# A minibinder against a Nonomuraea dioxygenase family protein

The surface in question combines a helical stretch near the target's C-terminus, the tail that follows it, and loops from the N-terminal part of the chain. The target is a 2,4'-dihydroxyacetophenone dioxygenase family protein from Nonomuraea, possibly just one domain, and the binder is a helical miniprotein of 91 residues.

Target sequence: MHSSAQEELYLTASKVPWVPQGDGIYFKPLRINRRAGSWINLLKVQRAGRVNRHRHLGPVEAYVLEGSWRYLERDWVAKAGDFVFEADNDIHTLEVVGDAEMITLFSIHGPFEYLDDRDNIIGTETADSKLDRYVRHCEQFGIELAPIIF

Starting binder: MSSSSPSDAALEARLERLTARYRRRKRRGRDASYLFLQILLVYLRIERIASVDEMFEYLVRNAPEARLDPAARDRAYARILDEIARRRARR

A model of the two together, with the target as the first chain:
Amino acid sequence: MHSSAQEELYLTASKVPWVPQGDGIYFKPLRINRRAGSWINLLKVQRAGRVNRHRHLGPVEAYVLEGSWRYLERDWVAKAGDFVFEADNDIHTLEVVGDAEMITLFSIHGPFEYLDDRDNIIGTETADSKLDRYVRHCEQFGIELAPIIF
Amino acid sequence: MSSSSPSDAALEARLERLTARYRRRKRRGRDASYLFLQILLVYLRIERIASVDEMFEYLVRNAPEARLDPAARDRAYARILDEIARRRARR
């Protein structure tokens, strides 16, 4: 049993910037897998913030690091130390709960689509769009790209 | 002969350092895709194409196979780095 070091990743996360997404939402990419169309990031959402209604085309895993949040469509609250799994095609709206911002590790296995009230697609995020936001942010601020892009 | 501005000279030096880092990492059998993207951004800036959109369009046009598997990606990146080196040698 030998190491497959060719795609090994070790990362000091403080060296990766928080990339703004808008509306008090920031992501810190930890791995962007272009071939698979998947990515892993920390997501930070400001106190009383919201990630608007969207559909994930693939499964999502989450582990909460700080704060608390809920999906408006569910009756539970995720808090630090909790794990969440959502199957493909899940639609949800994330809302921060309590007096603090939330930070959650998300592993996302495919695009997600923001939806209007009539379920029309009004925006899409993919591994490539997250890469684009990350690269643009790094170029803007003179930050060298981290070894997170595959 | 020597006509590069200080800004151009700095970008050329950075391109050389990034390329050397890329090659060292590849010799050790590691993924270096992030260095390739950084190299391409610097090269396009030297060519006065300062757009991330242009970088991604370049990759779609010149390395569509890079999404298929790591070996195809590595071959495509090596091909593009060789082309960059050849174009710079003519200048």

All structures here are models, so every effect on binding is a prediction rather than a measurement. Each trial changes the template, meaning the best binder so far. That is initially the starting design, which the modeling cannot place reliably on the target.

## Trial 1: Arg73Phe

With Arg73Phe, the binder is predicted to bind more weakly than the template. An aromatic ring replaces a positive charge in helix 4, but neither version has a dependable pose, so no contact explains the drop.

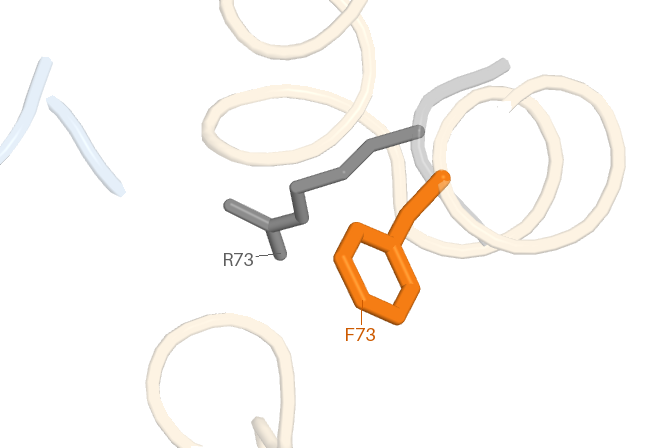
Arg73Phe, with the old binder laid onto the new pose and no target residue near enough to draw; close-ups show old side chains gray, new ones orange and target residues blue. Throughout, dashed lines are the polar contacts of just the one model drawn; the text follows the consensus of the predictions, so the two can differ.

## Trial 2: Phe56Ile

Phe56Ile makes predicted binding deteriorate. Helix 3 trades a flat ring for a smaller, branched side chain, and the binder's position remains too uncertain to say why that hurts.

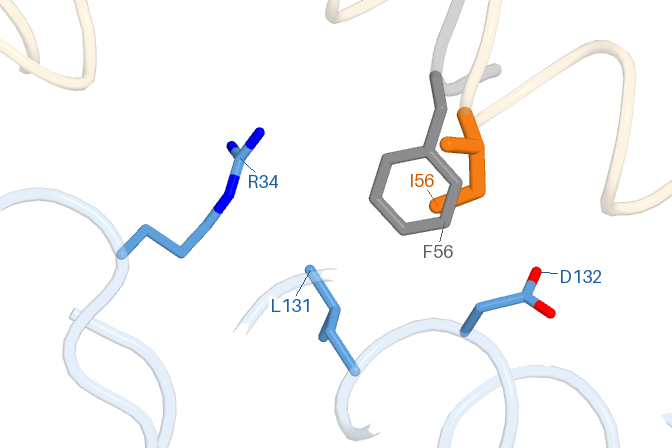
Phe56Ile with target Arg34, Leu131 and Asp132.

## Trial 3: Arg45Val, Leu59Phe, Arg67Tyr

The computed consequence of Arg45Val, Leu59Phe and Arg67Tyr is weakened binding. These changes, in helix 2, helix 3 and the following loop, remove positive charge and add hydrophobic surface without settling the binder anywhere.

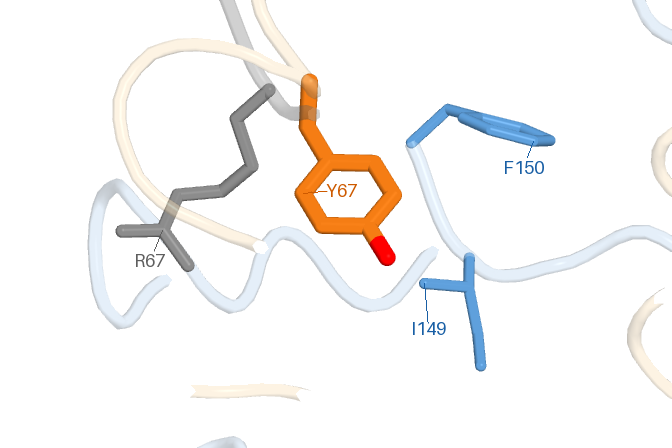
Arg67Tyr with target Ile149 and Phe150, the old binder laid onto the new pose.

## Trial 4: Tyr34Phe, Arg73Phe

Should Tyr34Phe and Arg73Phe be adopted, the target is expected to be held more weakly. Removing the helix 2 hydroxyl does not rescue Arg73Phe, and there are still no trustworthy contacts to interpret.

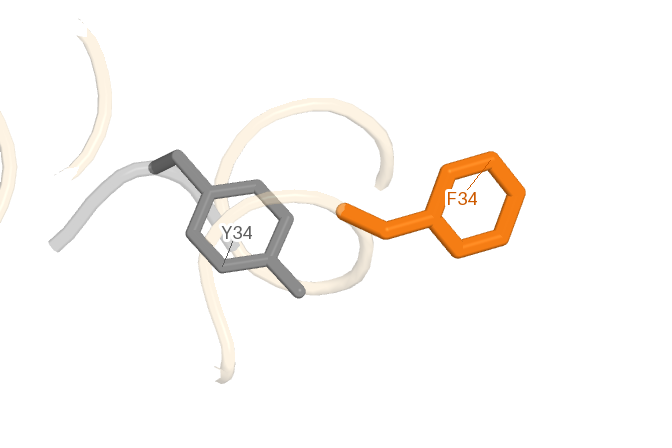
Tyr34Phe, the old binder laid onto the new pose, with no target residue close enough to show.

## Trial 5: Ser33Met, Gln38Asn, Leu68Glu

The variant with Ser33Met, Gln38Asn and Leu68Glu forms a tighter predicted complex and becomes the template. A well-defined pose now appears. In helix 2, Met33 lies against target Arg34, Ile149 and Phe150, while Asn38 rests on target Leu145 and hydrogen bonds to its backbone. Glu68, in a loop, only grazes target Arg35.

Methionine offers the tail's hydrophobic residues more surface than serine does, and the shorter amide may suit the distance to the backbone. Both are plausible contributions, but the changes arrive together and share the credit.

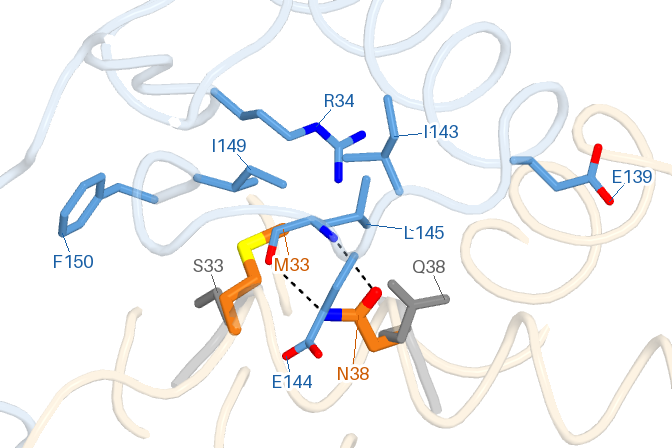
Gln38Asn and Ser33Met with target residues including Arg34, Leu145, Ile149 and Phe150.

## Trial 6: Arg21His, Arg45His

Together, Arg21His and Arg45His sharply reduce predicted affinity. In the template, Arg21 of helix 1 forms a salt bridge with target Glu144, and Arg45 of helix 2 forms one with target Glu139. Histidine is shorter and mostly neutral, so it probably sustains neither, and the pose becomes unreliable.

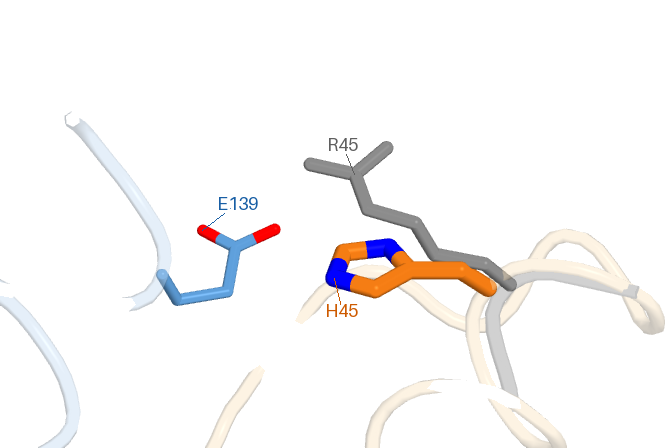
Arg45His with target Glu139, the variant laid onto the earlier pose.

## Trial 7: Arg14Glu, Tyr34Phe, Asp53Arg

Carrying Arg14Glu, Tyr34Phe and Asp53Arg, the binder is predicted to bind far more weakly, with no settled pose. In the template, Arg14 brushes target Glu144, Tyr34 lies against target Ala146 and Pro147, and Asp53 pairs with target Arg136 despite the nearby target Asp132. The charge reversals could set up repulsion at Glu144 and Arg136, though no change is tested separately.

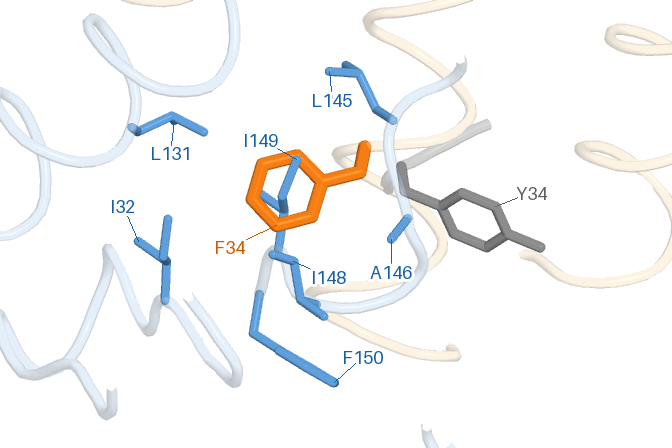
Tyr34Phe with target residues including Leu145, Ala146 and Ile149, the variant laid onto the earlier pose.

## Trial 8: Arg30Ile, Asp74Tyr

With Arg30Ile and Asp74Tyr, modeled binding declines and the placement turns uncertain. The binder's loop residue Arg30 only skims target Ala5 and Gln6, and Asp74 in helix 4 has no consistent partner. Such marginal contacts do not account for the loss.

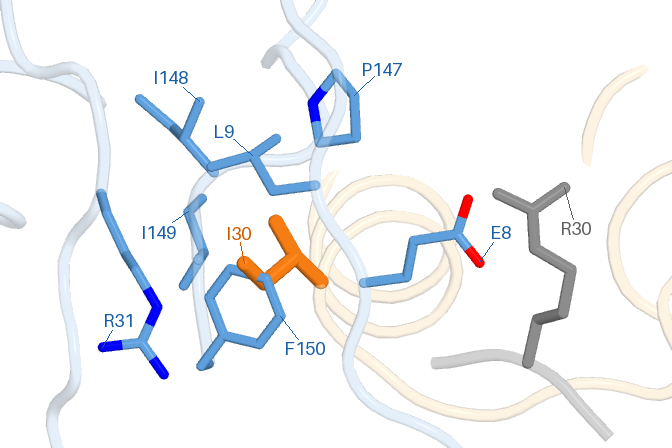
Arg30Ile with target residues including Glu8, Leu9 and Phe150, the variant laid onto the earlier pose.

## Trial 9: Arg21Gly, Asp31Ala, Val52Thr

Arg21Gly, Asp31Ala and Val52Thr result in greatly weakened predicted binding and an unresolved pose. Glycine cannot keep the bridge to target Glu144. The binder's Asp31 had touched target Phe150 and made a main-chain hydrogen bond with target Gln6. Threonine adds a hydroxyl where Val52 nestled against target Val135, Arg136 and Glu139. Any of these could contribute.

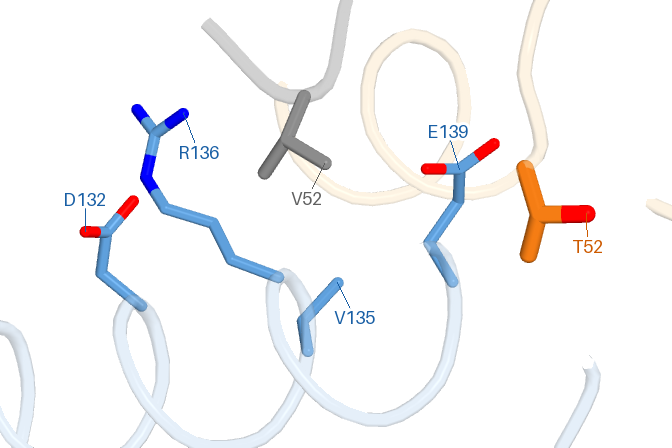
Val52Thr with target Asp132, Val135, Arg136 and Glu139, the variant laid onto the earlier pose.

## Trial 10: Phe56Trp

With Phe56Trp in place, the target should be held much more tightly, according to the model, and this variant becomes the template. Phe56 sat against target Leu131, Asp132 and Val135. Tryptophan keeps those contacts and adds a hydrogen bond to Asp132.

The indole seems well matched to this patch, with a broad face for the hydrophobic residues and an NH for the acid. Isoleucine offers neither, although it was tried before the binder had a defined pose.

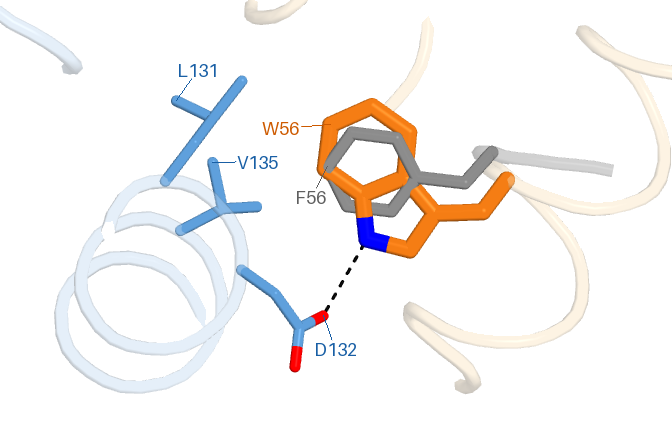
Phe56Trp with target Leu131, Asp132 and Val135.

## Trial 11: Arg21Ile

The Arg21Ile variant binds far less tightly than the template in the prediction. Isoleucine cannot form the salt bridge to target Glu144, and the binder loses its defined position. This lone change suggests that the bridge is an anchor, consistent with the losses involving histidine and glycine here.

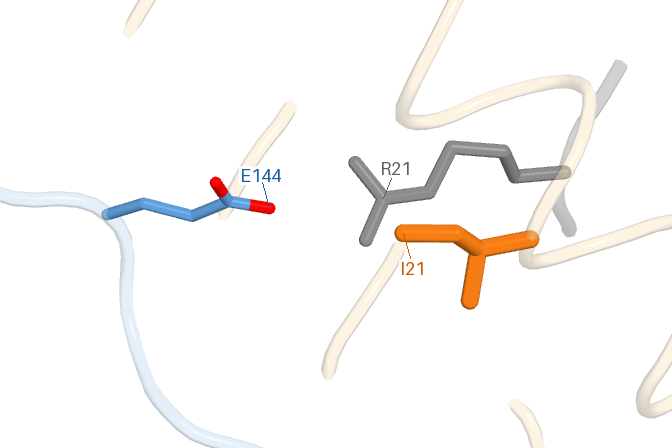
Arg21Ile with target Glu144.

## Trial 12: Asp31Gly, Leu37Arg

Asp31Gly with Leu37Arg lowers computed affinity steeply and leaves the pose in doubt. Asp31 now makes only glancing contact with target Gln6, Ile149 and Phe150, whereas Leu37 of helix 2 fits against target Leu145 and Ile149. A charge in that hydrophobic patch is the likelier problem, but glycine may also loosen the binder's loop.

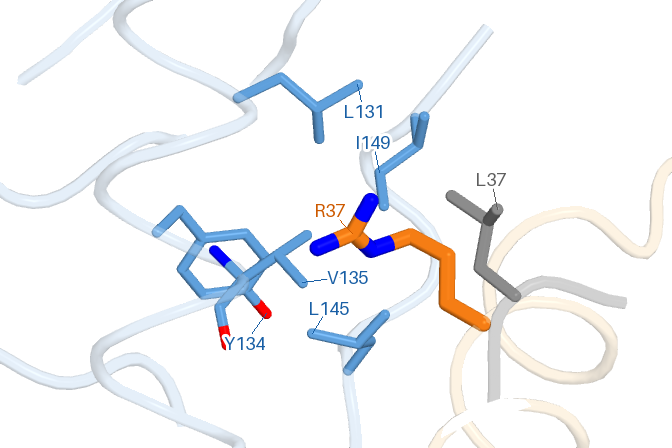
Leu37Arg with target residues including Leu131, Leu145 and Ile149, the variant laid onto the earlier pose.

## Trial 13: Leu18Gln, Arg21Tyr, Met55Tyr

A binder with Leu18Gln, Arg21Tyr and Met55Tyr is expected to bind far more weakly. Leu18 and Met55 had only light contact with target Glu144 and Val135, respectively. Losing the Arg21 salt bridge again could be enough to explain why no clear pose survives.

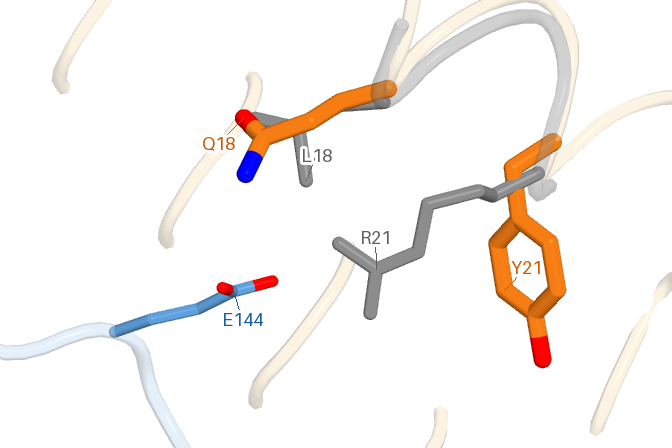
Arg21Tyr and Leu18Gln with target Glu144, the variant laid onto the earlier pose.

## Trial 14: Arg45Met, Val52Leu

Under Arg45Met and Val52Leu, predicted binding deteriorates badly, and the placement is no longer credible. Arg45 held target Glu139 through both a salt bridge and a hydrogen bond to its backbone, which methionine cannot reproduce. Leucine may also crowd the spot that Val52 fills beside target Val135, Arg136 and Glu139.

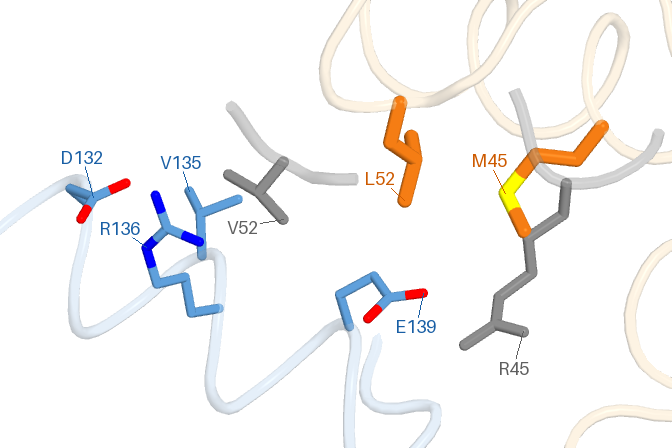
Val52Leu and Arg45Met with target Asp132, Val135, Arg136 and Glu139, the variant laid onto the earlier pose.

## Trial 15: Arg14His

Arg14His leaves modeled binding roughly preserved. Both side chains reach from helix 1 just far enough to brush target Glu144, so there is apparently little to lose in this template. Arginine stays.

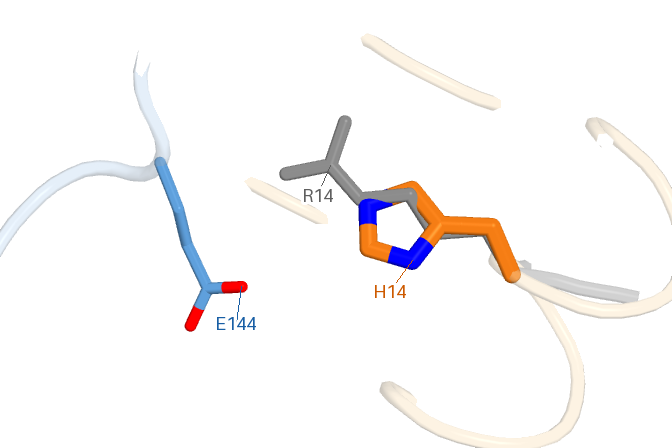
Arg14His with target Glu144.

## Trial 16: Tyr34Phe, Asn38Met

Adopting Tyr34Phe and Asn38Met would, by prediction, leave the target much more loosely held, with the pose undetermined. Phenylalanine retains the ring that lay against target Ala146 and Pro147, but methionine cannot replace Asn38's hydrogen bond to the backbone of target Leu145. That makes Asn38Met a reasonable suspect, although every variant carrying Tyr34Phe has also fared worse.

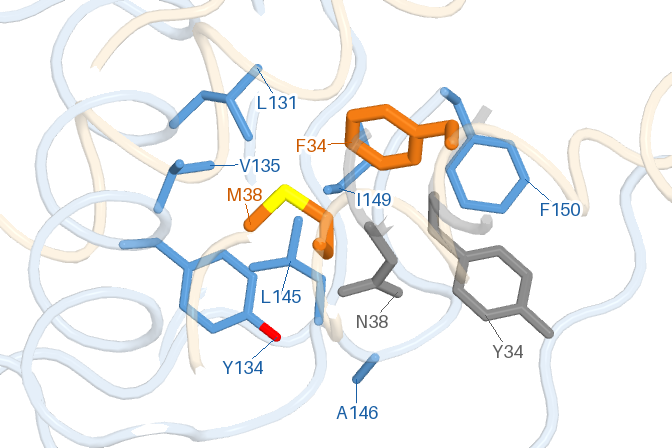
Tyr34Phe and Asn38Met with target residues including Leu145, Ala146 and Ile149, the variant laid onto the earlier pose.

## Trial 17: Asp69Ser, Arg73Ala

The complex with Asp69Ser and Arg73Ala is computed to be tighter, and both changes enter the template. Asp69, in the loop before helix 4, had no persistent contact, while Arg73 sat near the like charge of target Arg35. Both new residues touch Arg35 lightly.

Elsewhere, the binder's Arg67 comes to rest on target Arg34 and hydrogen bonds to its backbone, and Arg14 gains a salt bridge with target Glu144. Arg45 gives up its hydrogen bond to the backbone of target Glu139.

Relieved repulsion may let the loop settle closer. Yet Arg73Phe also removed the charge and did worse in the starting design, so size, context or Ser69 may matter too.

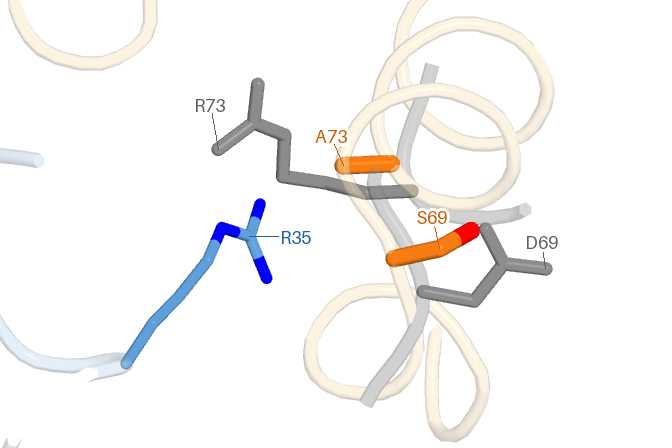
Arg73Ala and Asp69Ser with target Arg35.

## Trial 18: Arg25Ala, Arg48Gly

Arg25Ala with Arg48Gly is about neutral for predicted affinity, and the template is kept. Helix 1 loses only a faint contact between Arg25 and target Pro147, and loop position 48 has no lasting partner either way. Both appear peripheral.

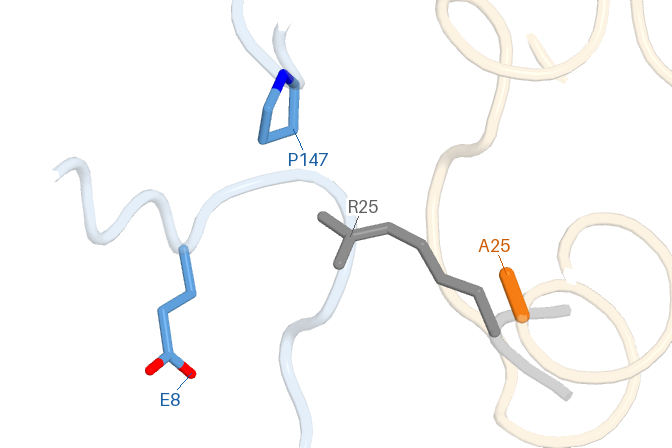
Arg25Ala with target Glu8 and Pro147.

## What this target wants from a binder

The best design comes from trial 17 and carries Ser33Met, Gln38Asn, Phe56Trp, Leu68Glu, Asp69Ser and Arg73Ala. It has a confidently modeled interface and is predicted to bind far better than the start.

Final binder: MSSSSPSDAALEARLERLTARYRRRKRRGRDAMYLFLNILLVYLRIERIASVDEMWEYLVRNAPEARESPAAADRAYARILDEIARRRARR

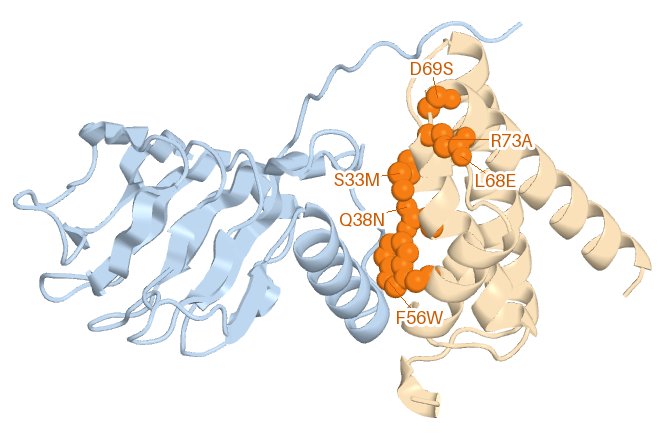
The final complex, with the target pale blue, the binder pale orange and side chains that differ from the start as orange spheres.

Along the target's helix, the predictions favor tryptophan at binder position 56, covering Leu131 and Val135 while hydrogen bonding to Asp132, with a compact Val52 alongside. Against the target's tail, they favor the binder's Met33, Tyr34 and Leu37 for hydrophobic contact, and Asn38 as a short polar partner for the Leu145 backbone.

Complementary charges surround these patches. The binder's Arg21, joined by the more replaceable Arg14, pairs with target Glu144, Arg45 with target Glu139, Asp53 with target Arg136, and Arg67 with target Asp128. Near target Arg35, small neutral residues are favored at binder positions 69 and 73.

The evidence is firmest for Trp56 and Arg21, where single changes have large effects, and the other preferences rest mostly on combined changes and modeled contacts. The predictions argue against removing the Arg21 or Arg45 salt bridges, reversing interface charges, putting a charge at position 37, or giving up Asn38's hydrogen bond for a hydrophobic side chain.